# Editing a nanobody against a molybdopterin synthase sulfur carrier subunit

Our target was the molybdopterin synthase sulfur carrier subunit from Subtercola.

Target sequence: MDARSQAVTEGADGRSRVGVRVRYFAAAKAAAGVAEEVCEVGDGSTIDALLGEAGLGGHPVLGRSTFLVNGVATTDRAHLLRDADQLDVLPPFAGG

Starting nanobody, numbered sequentially along the chain: QVQLQESGGGLVQAGGSLRLSCAASGSIKLIANTGWYRQAPGKEREQVAGINVAGSTNYADSVKGRFTISRDNDTVYLQMNSLKPEDTAVYYCAAEIILRSEPSELNKYWGQGTQVTVSS

Structure prediction before any mutation:
């Protein structure tokens, strides 16, 4: 009886797992240590939750960053992400 | 490759107004953050105003309530009202830009500067 094992392959929170493409620019790239990655998160995770899972939760540079979701600008870290979304992380305007 | 062209500077009497413009041209994928800086003789360059890709603005304390930054596609503006002699400086446009040829890089570019002179 192996039909029940497929129901337990979902994430711990019962949400489907999705891949979000993340691209980091400038100081955000330095903070992340990579230029881009695919983050696997639960469907409908927020930008804030994704950054936390990427090990960037609470990072000062990211706290003031602007984001593009599929090319659309937002500063709302509660914005919900879907499978195959493109997230661009743009750090704040540096002086000089 | 990328060009930032400033205009609108000049000589004005104290209490007057000027509007600076900065147009970006080139093979640009995205203009992210933009802003205006100024440098008076013998002083360090300082940010006067900034505006991010989402339209959020910030200002130096010395110009709050007198200057207004705005952007329209690939052009950024600085409306300067109630000008004082202390505002005399070379004003520079700056922008952080992603080029089509380097879509993973965000680099900062500067205009050549425009003189603003406020007579007392």
């Amino acid at each position: 009886m192996d039909a029940r094992s497929q129901a337990v392959t979902e994430g711990a929170d019962g949400r489907s797992r999705v891949g979000v493409r993340v691209r980091y620019f400038a100081a955000a790239k330095a903070a992340a240590g990579v230029a881009e990655e695919v983050c696997e998160v639960g469907d409908g995770s927020t930008i804030d939750a994704l950054l936390g899972e990427a090990g960037l939760g609470g990072h000062p540079v990211l706290g003031r960053s602007t984001f593009l979701v599929n090319g659309v600008a937002t500063t709302d870290r509660a914005h919900l992400l879907r499978d195959a979304d493109q997230l661009d992380v743009l750090p704040p305007f540096a002086g000089g | 490759q990328v060009q930032l062209q400033e205009s609108g500077g000049g000589l004005v009497q104290a209490g007057g107004s000027l509007r600076l413009s900065c147009a970006a041209s080139g093979s640009i994928k995205l203009i992210a953050n933009t802003g205006w800086y100024r440098q008076a003789p013998g002083k360090e360059r300082e940010q006067v105003a900034g505006i991010n890709v989402a339209g959020s603005t910030n200002y130096a304390d010395s110009v709050k309530g007198r200057f207004t930054i705005s952007r329209d596609n690939d052009t950024v503006y600085l409306q300067m009202n109630s000008l004082k002699p202390e505002d005399t400086a070379v004003y520079y446009c700056a922008a952080e830009i992603i080029l089509r040829s380097e879509p993973s890089e965000l680099n900062k570019y500067w205009g050549q500067g425009t003189q603003v002179t406020v007579s007392s």

Every structure and binding outcome here came from prediction, and nothing was measured at the bench.

## I98Y

The first design carried I98Y and was predicted to bind worse than its parent, the starting nanobody. Ile98, in the binder's CDR3, had rested against Phe25 on a target strand. With tyrosine there, the complex could not be modelled reliably. Pairing aromatic rings can be favorable, but this larger, polar-tipped side chain may not have fitted.

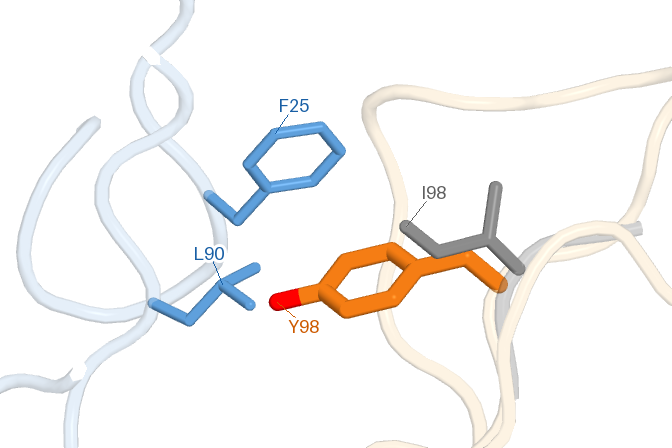
I98Y near the target's Phe25 and Leu90, with the old side chain gray, the new one orange and target residues blue. The close-ups each come from a single predicted structure, whose polar contacts are dashed; a bond that most other predictions lack is treated as absent in the text.

## I98L

I98L also underperformed in silico. Leucine kept the size and hydrophobicity of isoleucine and only moved the branch point, yet the contact with the target's Phe25 gave way to an uncertain placement of the whole binder. Shape may have mattered in this parent, though the contacts did not say how.

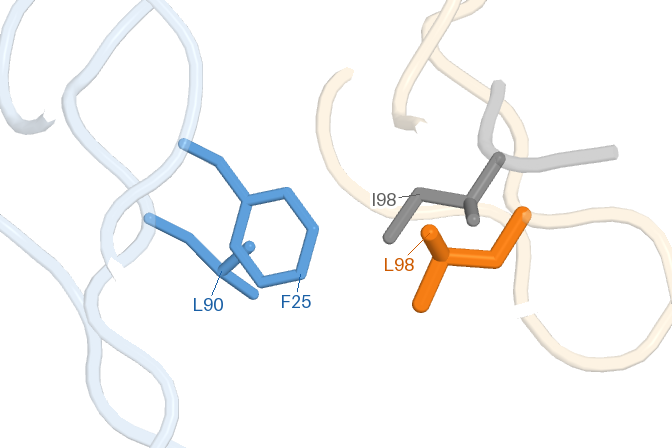
I98L beside the target's Phe25 and Leu90.

## L106Y and K108Q

With L106Y and K108Q together in CDR3, the design was predicted to bind far more tightly, and it became the parent. Leu106 had contacted the target's Phe25. Tyr106 spread across Phe25, Ala26, Leu90, Pro91 and Phe93, and hydrogen-bonded to the Pro91 backbone. Gln108 kept lysine's contact with the target's Phe93 but lost its hydrogen bond to the Ala94 backbone.

The binder also shifted. In CDR1, Leu30 met the target's Ala73, Ala32 met Thr66, and Asn33 left Pro91 and Phe93 to bond with the Arg64 backbone. The binder's Lys29 no longer sat near the like-charged target Arg23. A broad ring with a polar tip plausibly suited this hydrophobic patch, but we could not divide the credit between the edits.

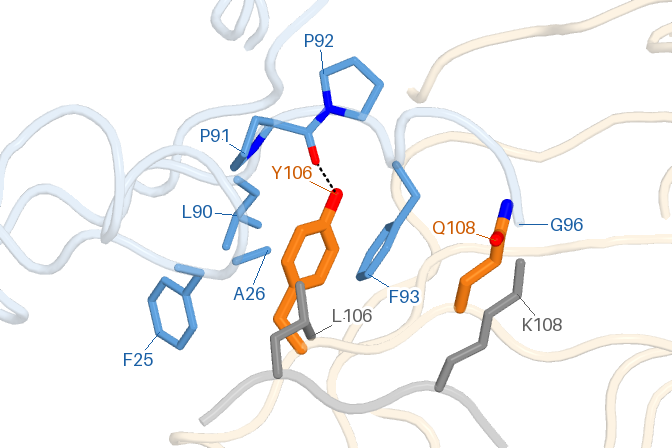
L106Y and K108Q among the target's Phe25, Ala26, Leu90, Pro91 and Phe93.

## L30P and Y106F

Combining L30P with Y106F gave what was expected to be a much weaker binder, with no dependable docked structure. Proline could have constrained CDR1 where Leu30 had met the target's Ala73, while phenylalanine lacked the hydroxyl that tyrosine could offer the target's Pro91 backbone. Either might have been responsible.

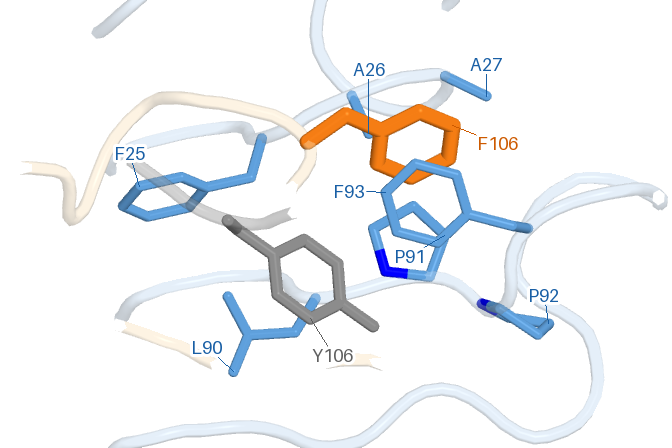
Y106F laid onto the parent's pose, near the target's Phe25, Leu90, Pro91 and Phe93.

## Y106D

On its own, Y106D was predicted to bind far worse. Tyr106 had covered the target's patch around Phe25, Leu90 and Phe93, and with aspartate the binder found no convincing position. A short, charged side chain probably covered little of that surface and would have been costly to bury.

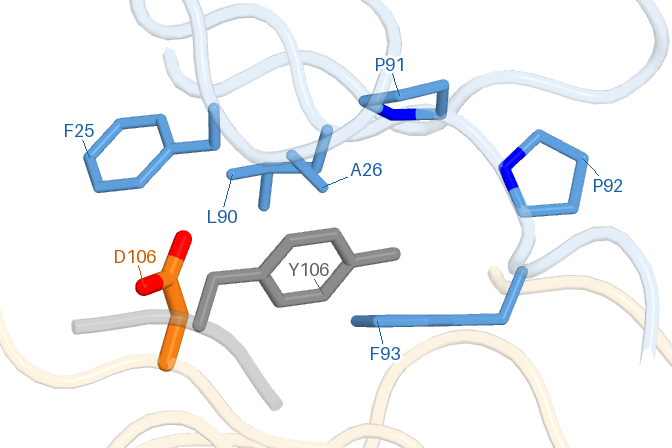
Y106D overlaid on the parent's pose, facing the target's Phe25, Leu90, Pro91 and Phe93.

## G50I and Y106R

The design with G50I and Y106R underperformed badly in silico and yielded no trustworthy complex. Gly50, in CDR2, had only grazed the target's Arg64, and isoleucine added nonpolar bulk there. Arginine brought a flexible, charged chain to the hydrophobic patch that Tyr106 had covered. The two effects could not be separated.

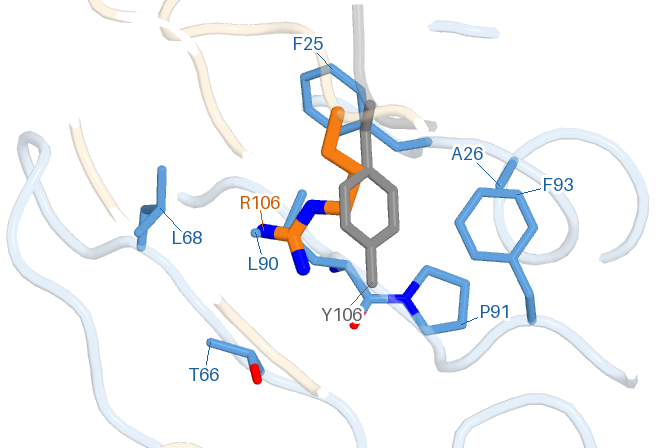
Y106R placed on the parent's pose, near the target's Phe25, Leu68, Leu90 and Phe93.

## Q108N

Q108N was predicted to bind much more weakly. The binder's Gln108 had lain against the target's Phe93, whereas the asparagine design could not be placed with confidence. The amide survived and just one methylene was removed, so reach may have mattered, although that hardly explained so large a drop.

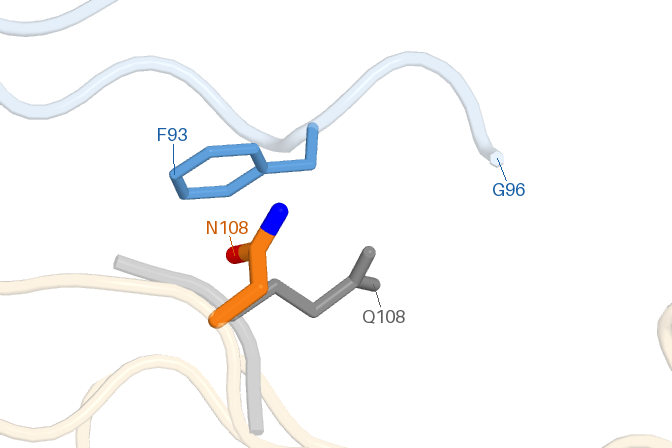
Q108N superimposed on the parent's pose, beside the target's Phe93 and Gly96.

## A54S and N107I

Next came A54S with N107I, expected to be a far weaker binder. Ala54 in CDR2 had touched the target's Thr75, and Asn107 in CDR3 had only brushed Phe93. The edits made a small contact more polar and a marginal one more hydrophobic. No reliable binding mode emerged, and the old contacts did not explain why.

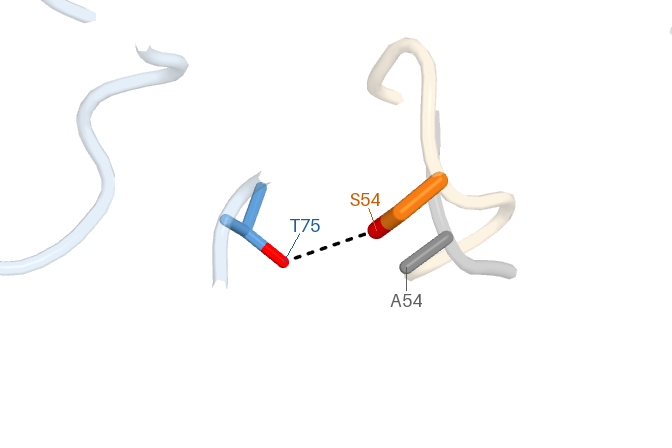
A54S next to the target's Thr75.

## Y106L and Q108E

Y106L paired with Q108E was predicted to bind far worse, leaving the docking unresolved. Leucine lacked the breadth of Tyr106 and a side chain able to hydrogen-bond to the target's Pro91, while glutamate put a negative charge where Gln108 had met the target's Phe93. The starting nanobody had docked with Leu106, so leucine was not inherently incompatible.

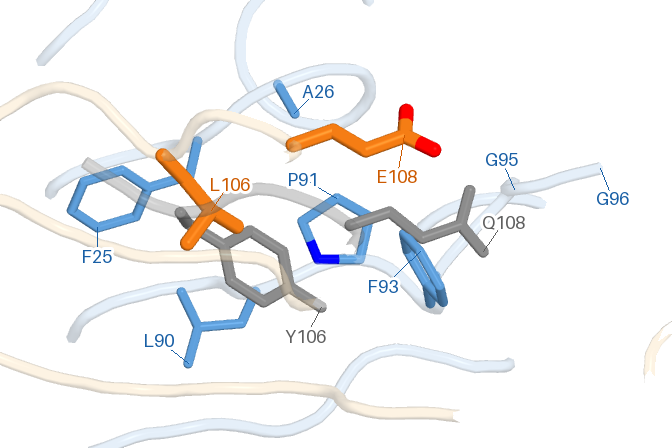
Y106L and Q108E with the target's Phe25, Leu90, Pro91 and Phe93.

## G50R and N52M

Two CDR2 edits, G50R and N52M, together underperformed by a wide margin in silico. The binder's Gly50 and Asn52 had both been at the fringe of the target's Arg64, with Asn52 also near Thr75. The new design had no credible pose. Repulsion between the arginines was a possible cause, as was crowding by either long side chain.

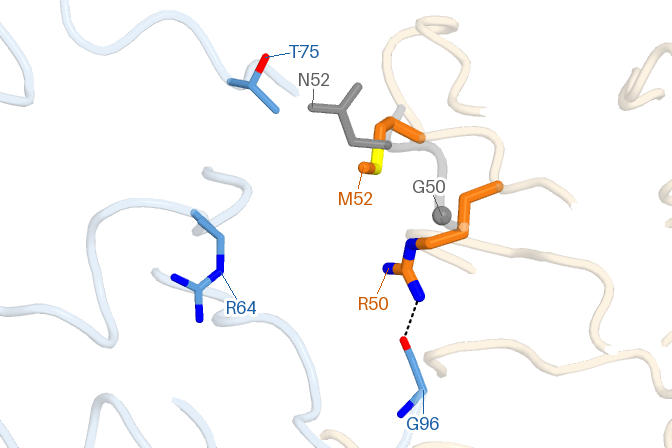
G50R and N52M near the target's Arg64 and Thr75.

## N52H

N52H was expected to be a weaker binder. Where Asn52 had skimmed the target's Arg64 and Thr75, histidine leaned against Thr66 and hydrogen-bonded to it. Elsewhere, the binder's Leu30 lost the target's Ala73, and its Asn33 and Asn58 lost their hydrogen bonds to Arg64. Accommodating the ring apparently cost more than the local gain was worth.

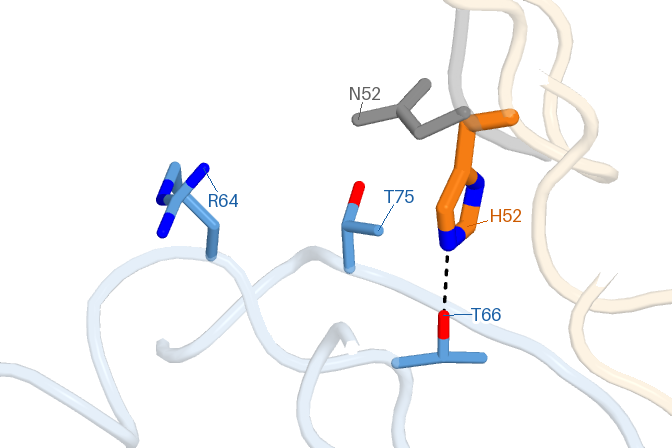
N52H among the target's Arg64, Thr66 and Thr75.

## E96D and Y106R

When E96D was combined with Y106R, the design was predicted to bind far more weakly, and its placement became uncertain. Glu96, in CDR3, had contacted the target's Pro92 and Phe93 and hydrogen-bonded to the Phe93 backbone. Aspartate shortened that side chain while arginine again displaced Tyr106 from its hydrophobic patch, so this design could not tell us about either edit alone.

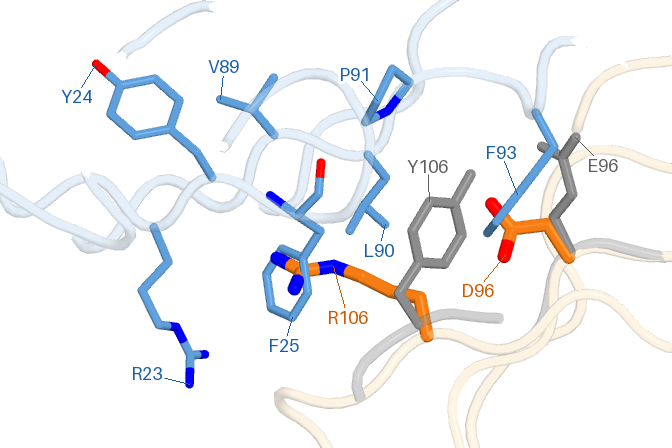
E96D and Y106R laid onto the parent's pose, near the target's Phe25, Leu90, Pro91 and Phe93.

## G50N

G50N outperformed the parent in silico and was carried forward. Glycine had scarcely reached the target's Arg64, but asparagine hydrogen-bonded to it, while the binder's Asn33 and Asn58 gave up their bonds to that residue. A compact, neutral amide is a natural partner for arginine, and the position of this bond may have outweighed those losses.

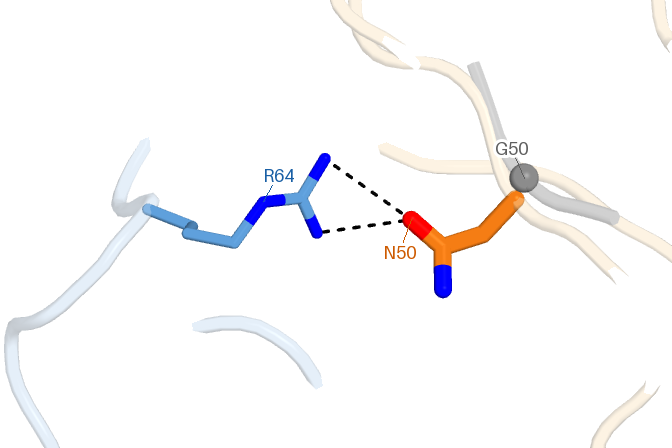
G50N beside the target's Arg64.

## E96D

Tried alone on the new parent, E96D was predicted to bind better, and it was kept. Asp96 retained both the contact with the target's Phe93 and the hydrogen bond to its backbone. It let go of the target's Pro92, which the binder's Asn33 picked up. The shorter side chain may have held the same bond with less flexibility to lose. This pointed toward Y106R as the liability in the earlier pair, although the parent had since changed.

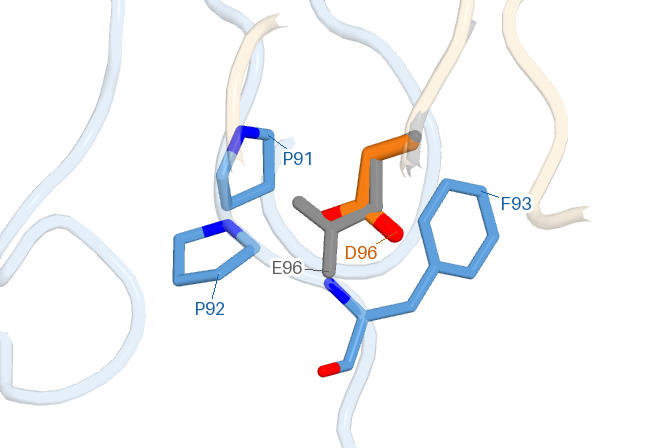
E96D alongside the target's Pro91, Pro92 and Phe93.

## D96F

The D96F design was expected to be a far weaker binder and did not dock convincingly. The target's Phe93 might have seemed an inviting partner for another ring, but Asp96 had also bonded to its backbone. A phenylalanine side chain could not make that bond and probably needed more room.

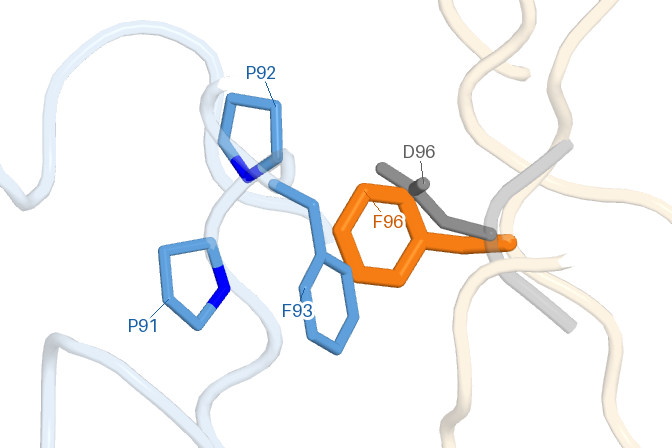
D96F overlaid on the parent's pose, by the target's Pro91, Pro92 and Phe93.

## I51Y

I51Y was predicted to bind much worse, with no well-defined complex. Ile51 in CDR2 had made only glancing contact with the target's Arg64, too little to explain the result. This residue commonly points into a nanobody's own core, so tyrosine may have disturbed the support for the loop.

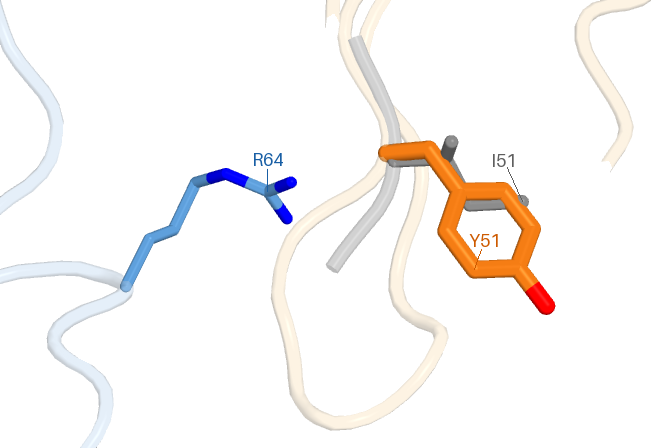
I51Y set onto the parent's pose, near the target's Arg64.

## T57I and D96R

T57I together with D96R fell far short of the parent in silico, and the binding mode was again in doubt. Thr57 in CDR2 had been only marginally in touch with the target's Arg64. At position 96, a long cation replaced the short acid that had bonded to the target's Phe93 backbone. That looked the more disruptive edit, but it was not isolated.

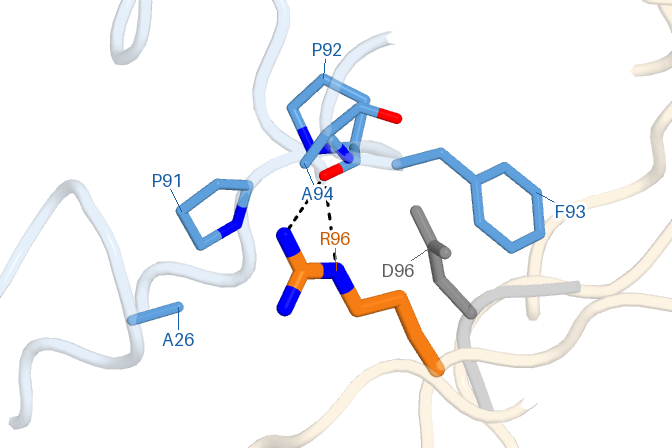
D96R near the target's Pro91, Pro92, Phe93 and Ala94.

## N52D and I98L

With N52D and I98L, the design was predicted to bind more tightly, and both edits were retained. Asp52 settled against the target's Thr75, which asparagine had hardly reached. Ile98 had by then been contacting the target's Leu90, and leucine spanned both Leu90 and Phe25. The binder's Leu30, Val53 and Ser104 gained contacts with the target's Leu68, Thr66 and Phe25, respectively, while its Asn33 lost Pro92 and its Ser56 lost a hydrogen bond to Arg64.

I98L alone had underperformed in the starting nanobody. The shifted pose may have made leucine a better fit, or Asp52 may have supplied the gain.

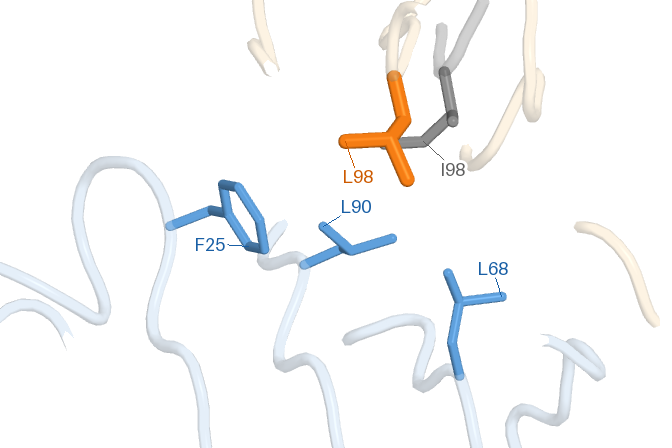
I98L with the target's Phe25, Leu68 and Leu90.

## The resulting nanobody

That last design was the best overall. It carried G50N, N52D, E96D, I98L, L106Y and K108Q, had a confidently modelled interface, and was predicted to bind far better than the starting nanobody.

Final sequence: QVQLQESGGGLVQAGGSLRLSCAASGSIKLIANTGWYRQAPGKEREQVANIDVAGSTNYADSVKGRFTISRDNDTVYLQMNSLKPEDTAVYYCAADILLRSEPSEYNQYWGQGTQVTVSS

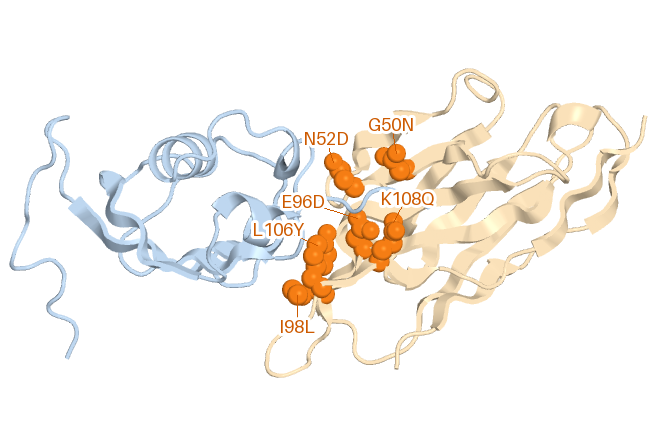
The whole final complex, with the target pale blue, the binder pale orange and side chains that differ from the start shown as orange spheres.

## What this target wanted from a binder

The predictions favored a CDR3 that covered the hydrophobic surface formed by the target's Phe25, Leu90, Pro91 and Phe93. Tyrosine at binder position 106 offered both a broad ring and a hydrogen bond to the Pro91 backbone. Around it, they favored a short acid at 96 for the Phe93 backbone, glutamine over asparagine at 108, and an aliphatic side chain at 98, with leucine's merit depending on its context.

In CDR2, the predictions favored compact polar residues, with Asn50 bonding to the target's Arg64 and Asp52, never tested alone, beside Thr75. The binder's Leu30, Ala32, Val53 and Ala54 added nonpolar contacts along the target's Thr66, Leu68, Ala73 and Thr75, while framework Tyr37 and Trp110 lay against the target's terminal glycines.

The edits to avoid, by these predictions, were charge at binder position 106 and rings at 51, 52, 96 or 98. Arginine at 50 or 96 was also suspect, though it appeared only alongside other edits. A new hydrogen bond was not enough by itself, and each side chain had to be judged by how the whole interface settled around it.